Student: A tryptophan sits on a strand at this site of the target, a YugN family protein from Paenibacillus harenae. The target sequence is: MIIENTGLNGVKSELYHLDESAEKVGFVRWQWEYYRATYDLKLEDRVNGNDYFLRINTRALEGKLESAHAVLVIEAVYIGRATFPHGMEYESPIPQAIMNTATQRIEQLKQLLA

The starting design, a 75-residue minibinder, is: SFPFFFSGELSEEEMEQAVQQLKELLERLRREGYSPQQIQEVFRRILRRMILPPEQLEYLMDFARFLLVEYKENQ

Structure prediction before any mutation:
Amino acid sequence: MIIENTGLNGVKSELYHLDESAEKVGFVRWQWEYYRATYDLKLEDRVNGNDYFLRINTRALEGKLESAHAVLVIEAVYIGRATFPHGMEYESPIPQAIMNTATQRIEQLKQLLA
Amino acid sequence: SFPFFFSGELSEEEMEQAVQQLKELLERLRREGYSPQQIQEVFRRILRRMILPPEQLEYLMDFARFLLVEYKENQ
């Protein structure tokens, strides 16, 4: 599920600042390529035993992700259900409590990037 | 280390083996004090040497991301 109107889309940051800000909120960076990074945060629904991932996609505008001064732009914020060993799933409704927590973490990140 | 370099589509059993080996590798690297970034680099190197259908590679990458997030929570 894409989370719209977060205020994060289009935000630019140097890698070192984005990493530090995202880490303080609880995100883990994943990188497959030199020009794209994803930030992942697990949200647990202990009532139902389901796990959800809040994900942020970024792209390098300047430099490569090996440089702390590479400039990244946030392109998307979305959330999915972790159904391992079957994989990630994005079609299920997201519980309101999980959405509330995701919104709070997004706001924390926005303030750190401001 | 990964015992075999898979080439082509994995069977269900081979996929289960790959998943289990990633888990075990994460546990060893965690005990040896590797950072999340260092573990991710090891996972990336292993996965890049596999020759898999795009769907299976994507699945293993998502599983590696899941493991890294769980590692951070258990620090």

Tutor: That tryptophan is the target's W30, with W32 in the loop just beyond. Every structure and binding effect here is computed, not measured. Each step substitutes binder residues in the incumbent, the best design so far, and the partners they touch are always target residues.

Student: The first step is R44K, R48M and F63Y. Both arginines, in helix 2, lie against W32, R44 also hydrogen-bonds to the Q31 backbone, and F63 in helix 3 touches F84. Is this positive, negative or null for affinity?

Tutor: Strongly negative, most likely. No reliable bound arrangement emerges, so the cause cannot be traced to one substitution.

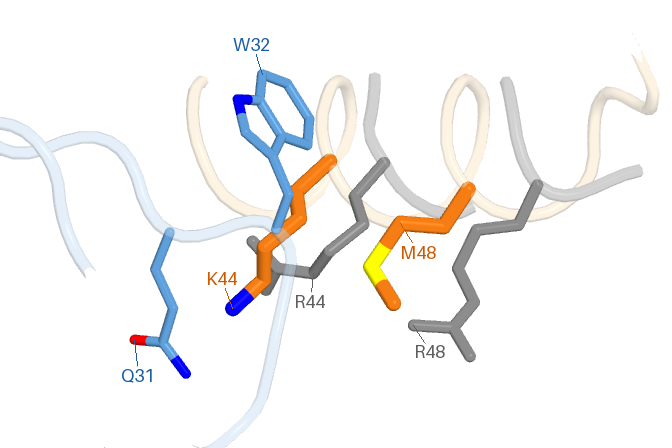
R44K and R48M near Q31 and W32, with old side chains gray, new ones orange and target residues blue. In every panel, a dashed line is a polar contact in that particular model; the text counts only contacts that most of the models share.

Student: Next come L47V, E70D and K72R. L47 touches W32, E70 pairs with K42, and K72 lies along G26, F27 and V28. Do they reduce affinity?

Tutor: Yes, predicted affinity drops sharply, and the binder's placement is uncertain. Each swap is conservative, but shortening two side chains and enlarging another may spoil the fit.

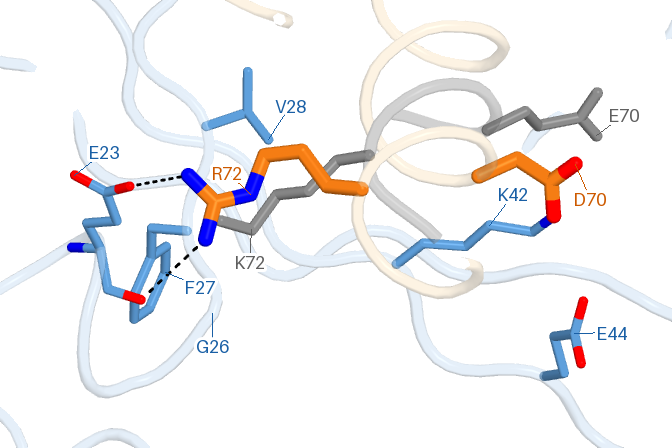
K72R and E70D with target E23, G26, F27, V28, K42 and E44.

Student: R65 touches W30, T38 and R55 and forms a salt bridge with D40, L68 rests on W30, and K72 is as before. How does R65D, L68A, K72W compare with the incumbent?

Tutor: It is predicted to fall far short, with no dependable complex. An aspartate facing D40 and less cover for W30 are both plausible causes.

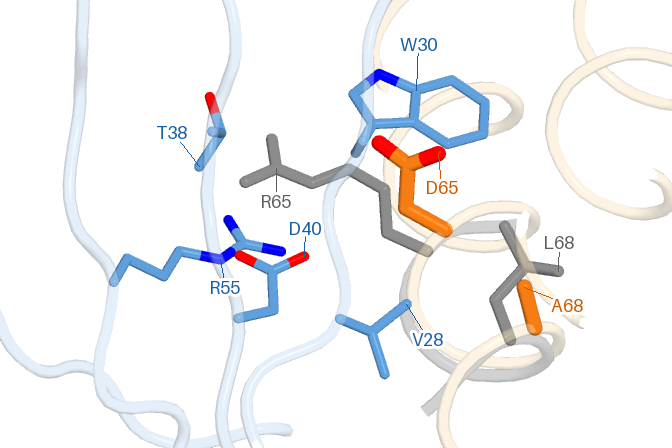
R65D and L68A, laid onto the earlier pose, with target V28, W30, T38, D40 and R55.

Student: Q40, in helix 2, touches W30 and hydrogen-bonds to the backbone of R29 and Q31. Does Q40N strengthen binding?

Tutor: Yes, modelled binding is much stronger, and this becomes the incumbent. N40 keeps W30 and the Q31 bond, while binder Q37 takes over the R29 backbone and also engages its side chain. The shorter amide may let the helix settle better, although binder R44 loses its Q31 bond.

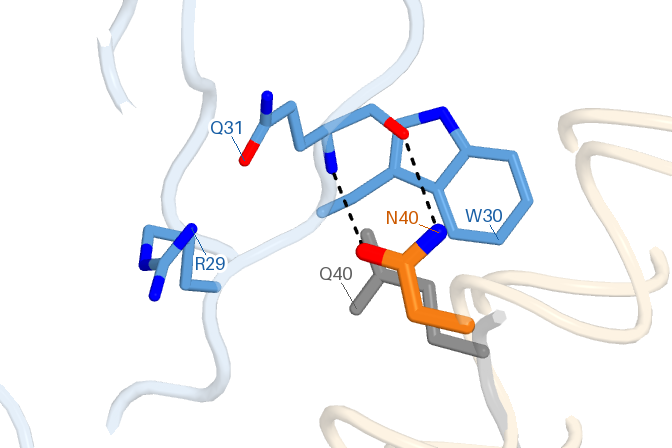
Q40N beside target R29, W30 and Q31.

Student: L47 and L57 both touch W32, and L68 touches W30. How do you rate L47K, L57M and L68A?

Tutor: Heavily negative, most likely, with no trustworthy pose. Putting a charge by one tryptophan and trimming a leucine by the other probably weakens the hydrophobic cover.

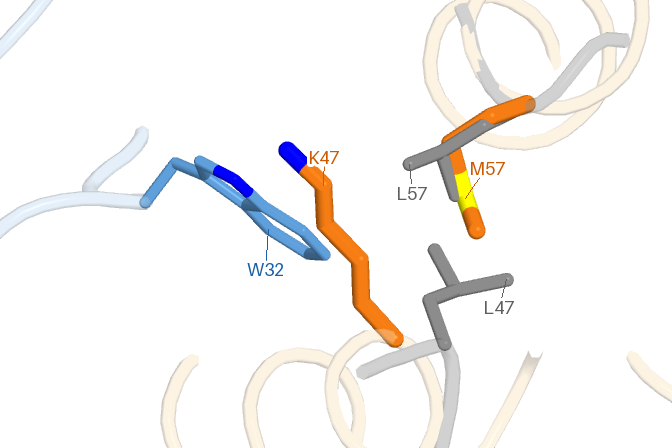
L47K and L57M, laid onto the earlier pose, around target W32.

Student: Q37 now lies against R29, bonding to its backbone and side chain. Does Q37R reduce affinity?

Tutor: No, predicted affinity holds steady, and the incumbent stays. R37 gains a salt bridge with D19 but loses those hydrogen bonds and brings a like charge near R29. The effects may cancel.

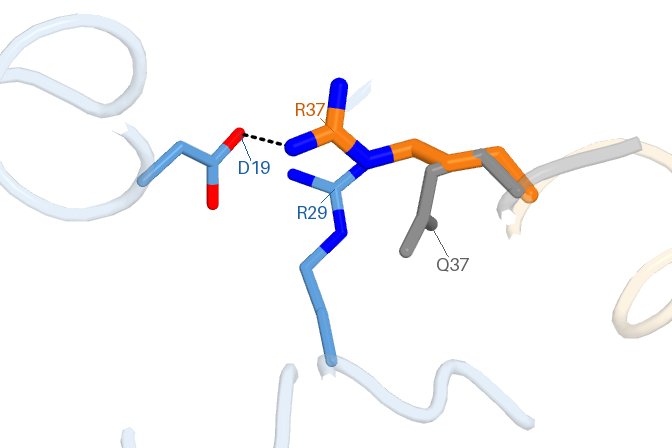
Q37R with target D19 and R29.

Student: R44 currently touches W32 and hydrogen-bonds to its backbone. How does R44M compare?

Tutor: It falls short in the prediction. Methionine still touches the ring, but its side chain cannot donate that hydrogen bond, which probably explains the loss.

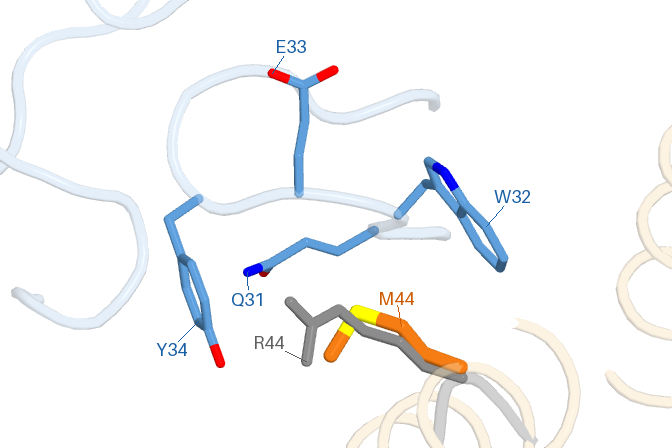
R44M with target Q31, W32, E33 and Y34.

Student: A64 sits against W30, F66 touches F53, A82 and F84, and E70 pairs with K42. Do A64S, F66Y and E70R strengthen binding?

Tutor: No, binding is expected to be far weaker, and no convincing complex forms. Hydroxyls enter nonpolar contacts and a positive charge faces K42, so there are several suspects.

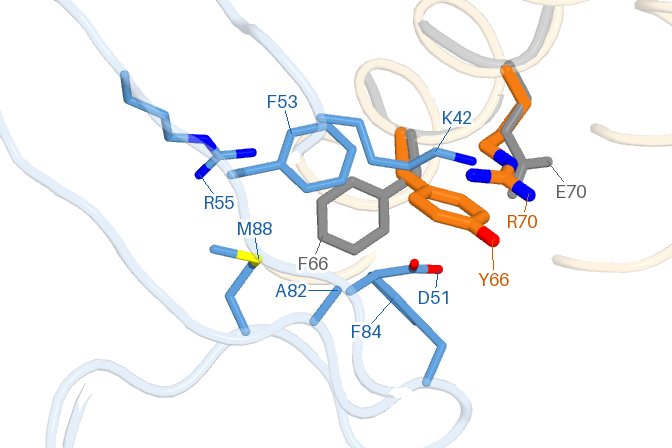
F66Y and E70R, laid onto the earlier pose, with target K42, D51, F53, R55, A82, F84 and M88.

Student: E16, in helix 1, has no steady partner. R48 touches W32 and bonds to its backbone, and Y59 spans the loop from F84 to G87, bonding to the P85 backbone. How do you rate E16V, R48K and Y59N?

Tutor: Strongly positive, most likely, and all three enter the incumbent. V16 meets F84, K48 stays on W32 while pairing with E33, and N59 touches only H86. Binder M15 also reaches P85. Perhaps removing the bulky tyrosine lets a more hydrophobic helix 1 approach the loop, but the credit cannot be divided.

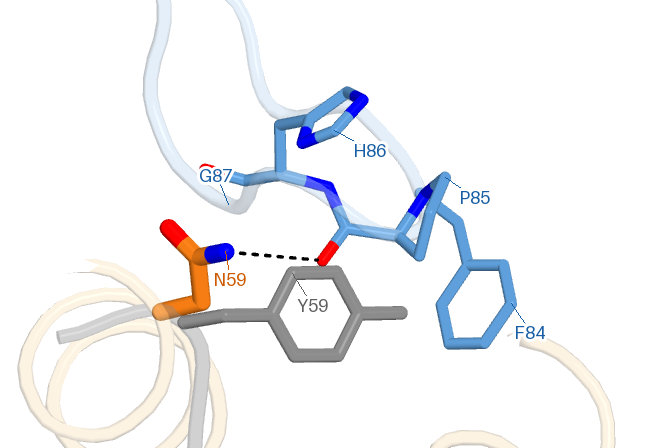
Y59N beside target F84, P85, H86 and G87.

Student: Q37 bonds to R29, R44 now simply rests on W32, and F63 touches F84, P85 and G87. Do Q37R, R44M and F63Q reduce affinity?

Tutor: No, computed affinity barely moves, and none is kept. R37 bonds to Q31, M44 stays on W32, and Q63 touches P85 and hydrogen-bonds to the backbone of T83 and H86. Those bonds may offset the lost aromatic packing.

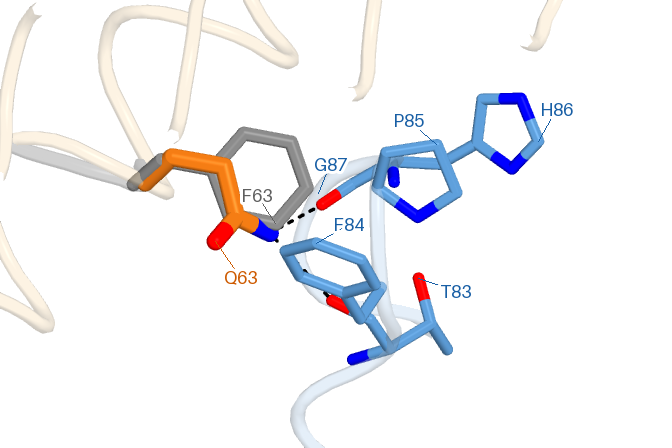
F63Q with the target loop from T83 to G87.

Student: F66 now contacts F53, A82, G87 and M88, Q37 holds R29, and N74 has no steady partner. How does Q37R, F66I, N74Q compare?

Tutor: It is predicted to bind less well. R37 pairs with D19, Q74 stays free, and I66 retains only F53 and M88. Isoleucine may underfill the space the ring occupies, though it is not tested alone.

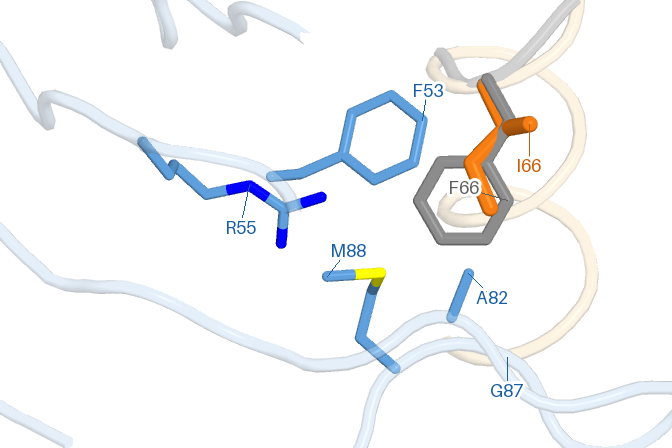
F66I with target F53, R55, A82, G87 and M88.

Student: E12 touches P85, A64 touches W30, and E73 lies against K42, near the like-charged E44. Do E12I, A64D and E73Q strengthen binding?

Tutor: No, predicted binding is much weaker, with no reliable placement. A carboxylate pressed against W30 could be costly, but that is only an inference.

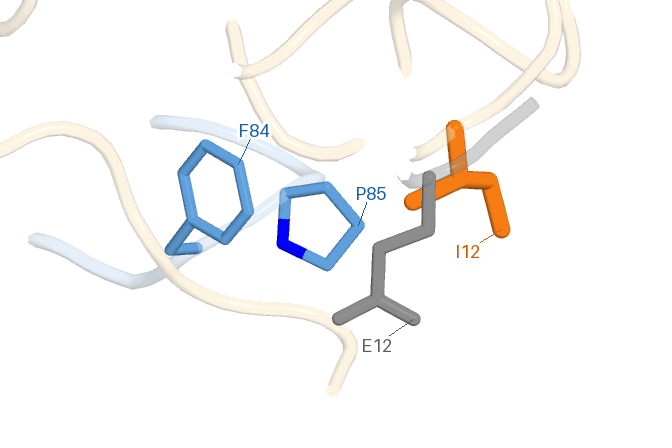
E12I, laid onto the earlier pose, near target F84 and P85.

Student: L47 now touches both tryptophans, F63 lies on F84, P85 and G87, and V69 contacts V28, D40, K42 and F53. How do you rate L47Y, F63N and V69K?

Tutor: Very negative, most likely, and again the pose is unresolved. Tyrosine may crowd the tryptophans, and lysine may suit the partly nonpolar spot beside K42 poorly.

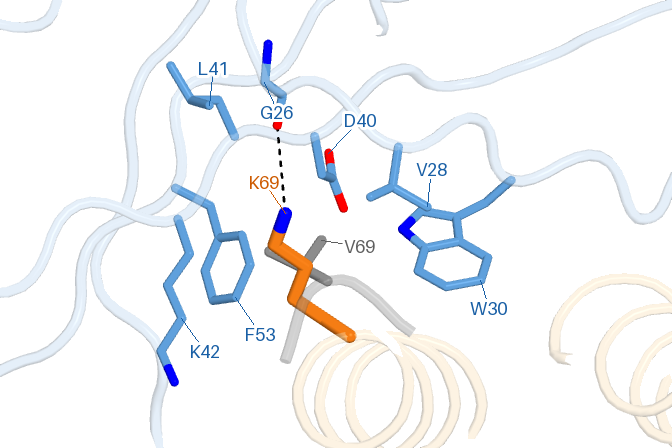
V69K with target G26, V28, W30, D40, L41, K42 and F53.

Student: N40 touches W30 and bonds to the Q31 backbone, K48 touches W32 and pairs with E33, and F66 sits among F53, A82, G87 and M88. Do N40Q, K48R and F66Y reduce affinity?

Tutor: Yes, modelled affinity falls steeply. Q40 reclaims the R29 backbone while binder Q37 loses its bonds there, and R48 trades E33 for the W32 backbone. Y66 shifts toward F84 and bonds to D51. Undoing Q40N probably contributes, given its effect alone.

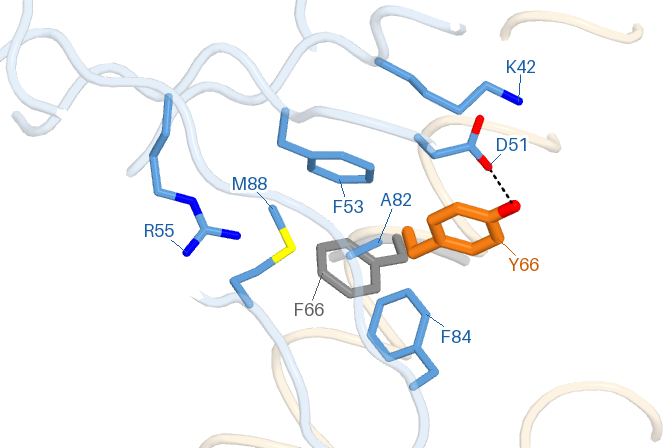
F66Y with target K42, D51, F53, R55, A82, F84 and M88.

Student: In this incumbent R44 touches W32 without a hydrogen bond. How does R44M alone compare here?

Tutor: It matches the incumbent closely in the prediction and is not kept. M44 preserves the ring contact, and binder K48 picks up the W32 backbone. The earlier penalty probably disappears because R44 now has no bond to lose.

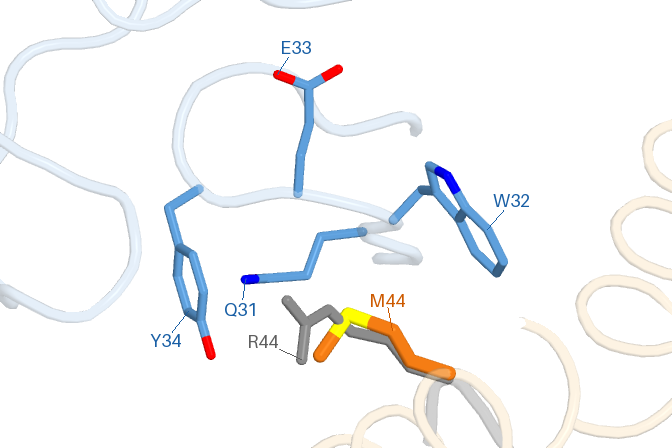
R44M beside target Q31, W32, E33 and Y34.

Student: L52, in a binder loop, has no steady target contact. Does L52V strengthen binding?

Tutor: No, predicted binding stays about the same, so the leucine remains. Valine makes no steady contact either, which presumably explains the indifference.

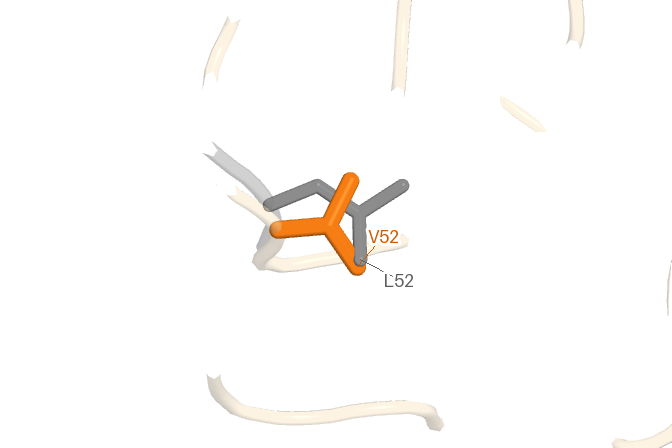
L52V, with no target residue near enough to draw.

Student: P36 only grazes V28, Q37 bonds to the backbone and side chain of R29, and N74 has no steady partner. How do you rate P36V, Q37R and N74Q?

Tutor: Positive, most likely, and this is the new incumbent. V36 still just brushes V28, Q74 stays free, and R37 holds the R29 backbone despite the like charge. Binder F63 gains H86, and E73 replaces E70 as the salt-bridge partner of K42. These contacts do not clearly explain the gain. Still, Q37R and N74Q also feature in the weaker F66I variant, which adds to the suspicion against isoleucine there.

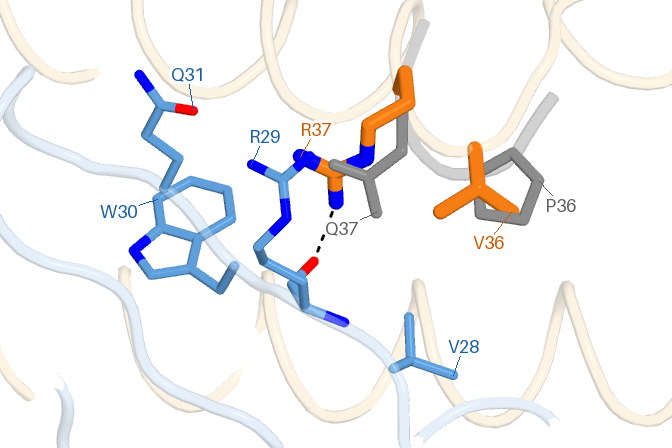
Q37R and P36V with target V28, R29, W30 and Q31.

Student: V16 touches F84 and P85, N40 touches W30 and bonds to Q31, and K48 lies on W32 and pairs with E33. Do V16E, N40Q and K48R reduce affinity?

Tutor: Yes, predicted affinity decreases greatly. E16 hardly reaches P85, Q40 again bonds to the R29 and Q31 backbone, and R48 gives up E33. Binder M15 and V19 lose P85 and F84 respectively. The reversions appear to undo earlier gains, though their shares are unknown.

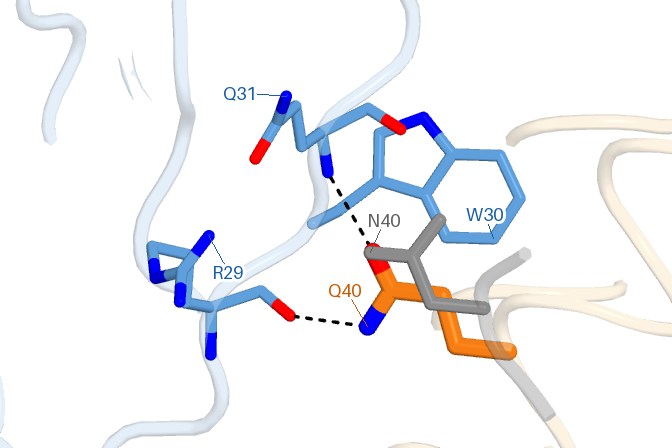
N40Q with target R29, W30 and Q31.

Student: M61 touches both tryptophans and A64 touches W30. R65 lies against W30, D40 and R55 and hydrogen-bonds to T38. How does M61W, A64E, R65V compare?

Tutor: It is predicted to fall far short. All three new residues touch W30, with W61 also reaching W32 and T38, and V65 touching D40 and F53. But R65's hydrogen bond is gone, binder F43 and L47 leave W30, and K48 leaves W32. Added bulk may push helix 2 away.

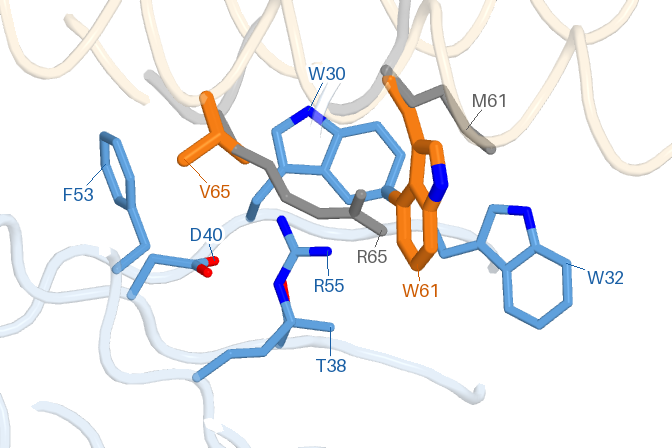
R65V and M61W with target W30, W32, T38, D40, F53 and R55.

Student: Which design is best overall?

Tutor: The one carrying E16V, P36V, Q37R, Q40N, R48K, Y59N and N74Q. It is predicted to bind far better than the start, with a confidently modelled interface. Its sequence is: SFPFFFSGELSEEEMVQAVQQLKELLERLRREGYSVRQINEVFRRILKRMILPPEQLENLMDFARFLLVEYKEQQ

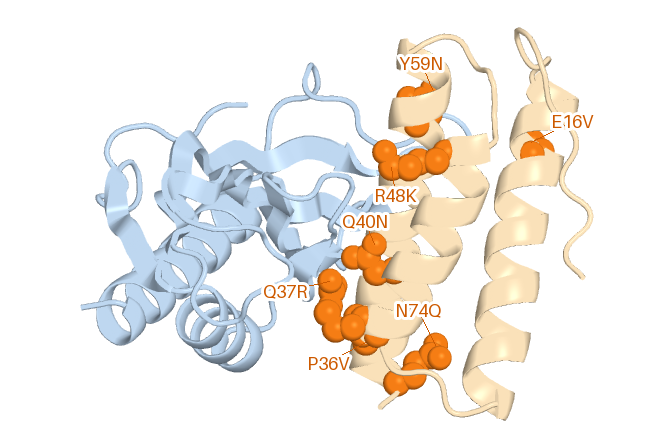
The final complex, with the target pale blue, the binder pale orange and side chains that differ from the start as orange spheres.

Student: What does this target want from a binder?

Tutor: The predictions favor a close, largely nonpolar wrap around its W30 and W32, supplied by binder F43, L47, L57, M61, A64 and L68. Beside that, they favor a short amide at binder position 40 for the Q31 backbone, the clearest single gain. On the target's F84 to M88 loop, the preferred combination is hydrophobic M15, V16 and V19 from helix 1 with a small N59. Phenylalanine at 66 suits the patch by target F53 and A82, and valine at 69 suits V28 and F53.

Charged partners complete the favored design: binder K48 with target E33, D62 with R55, K72 with E23, and E73 with K42, while R65 lies by T38 and D40. Binder positions 37, 44, 52 and 63 allow some variation, depending on their surroundings.

The predictions argue against returning to glutamine at 40, adding charge or bulk at 47, 61 or 64, trimming L68, or replacing R65, F66 or V69. Apart from position 40, those warnings come from combined substitutions, so they apply more firmly to regions than to single residues.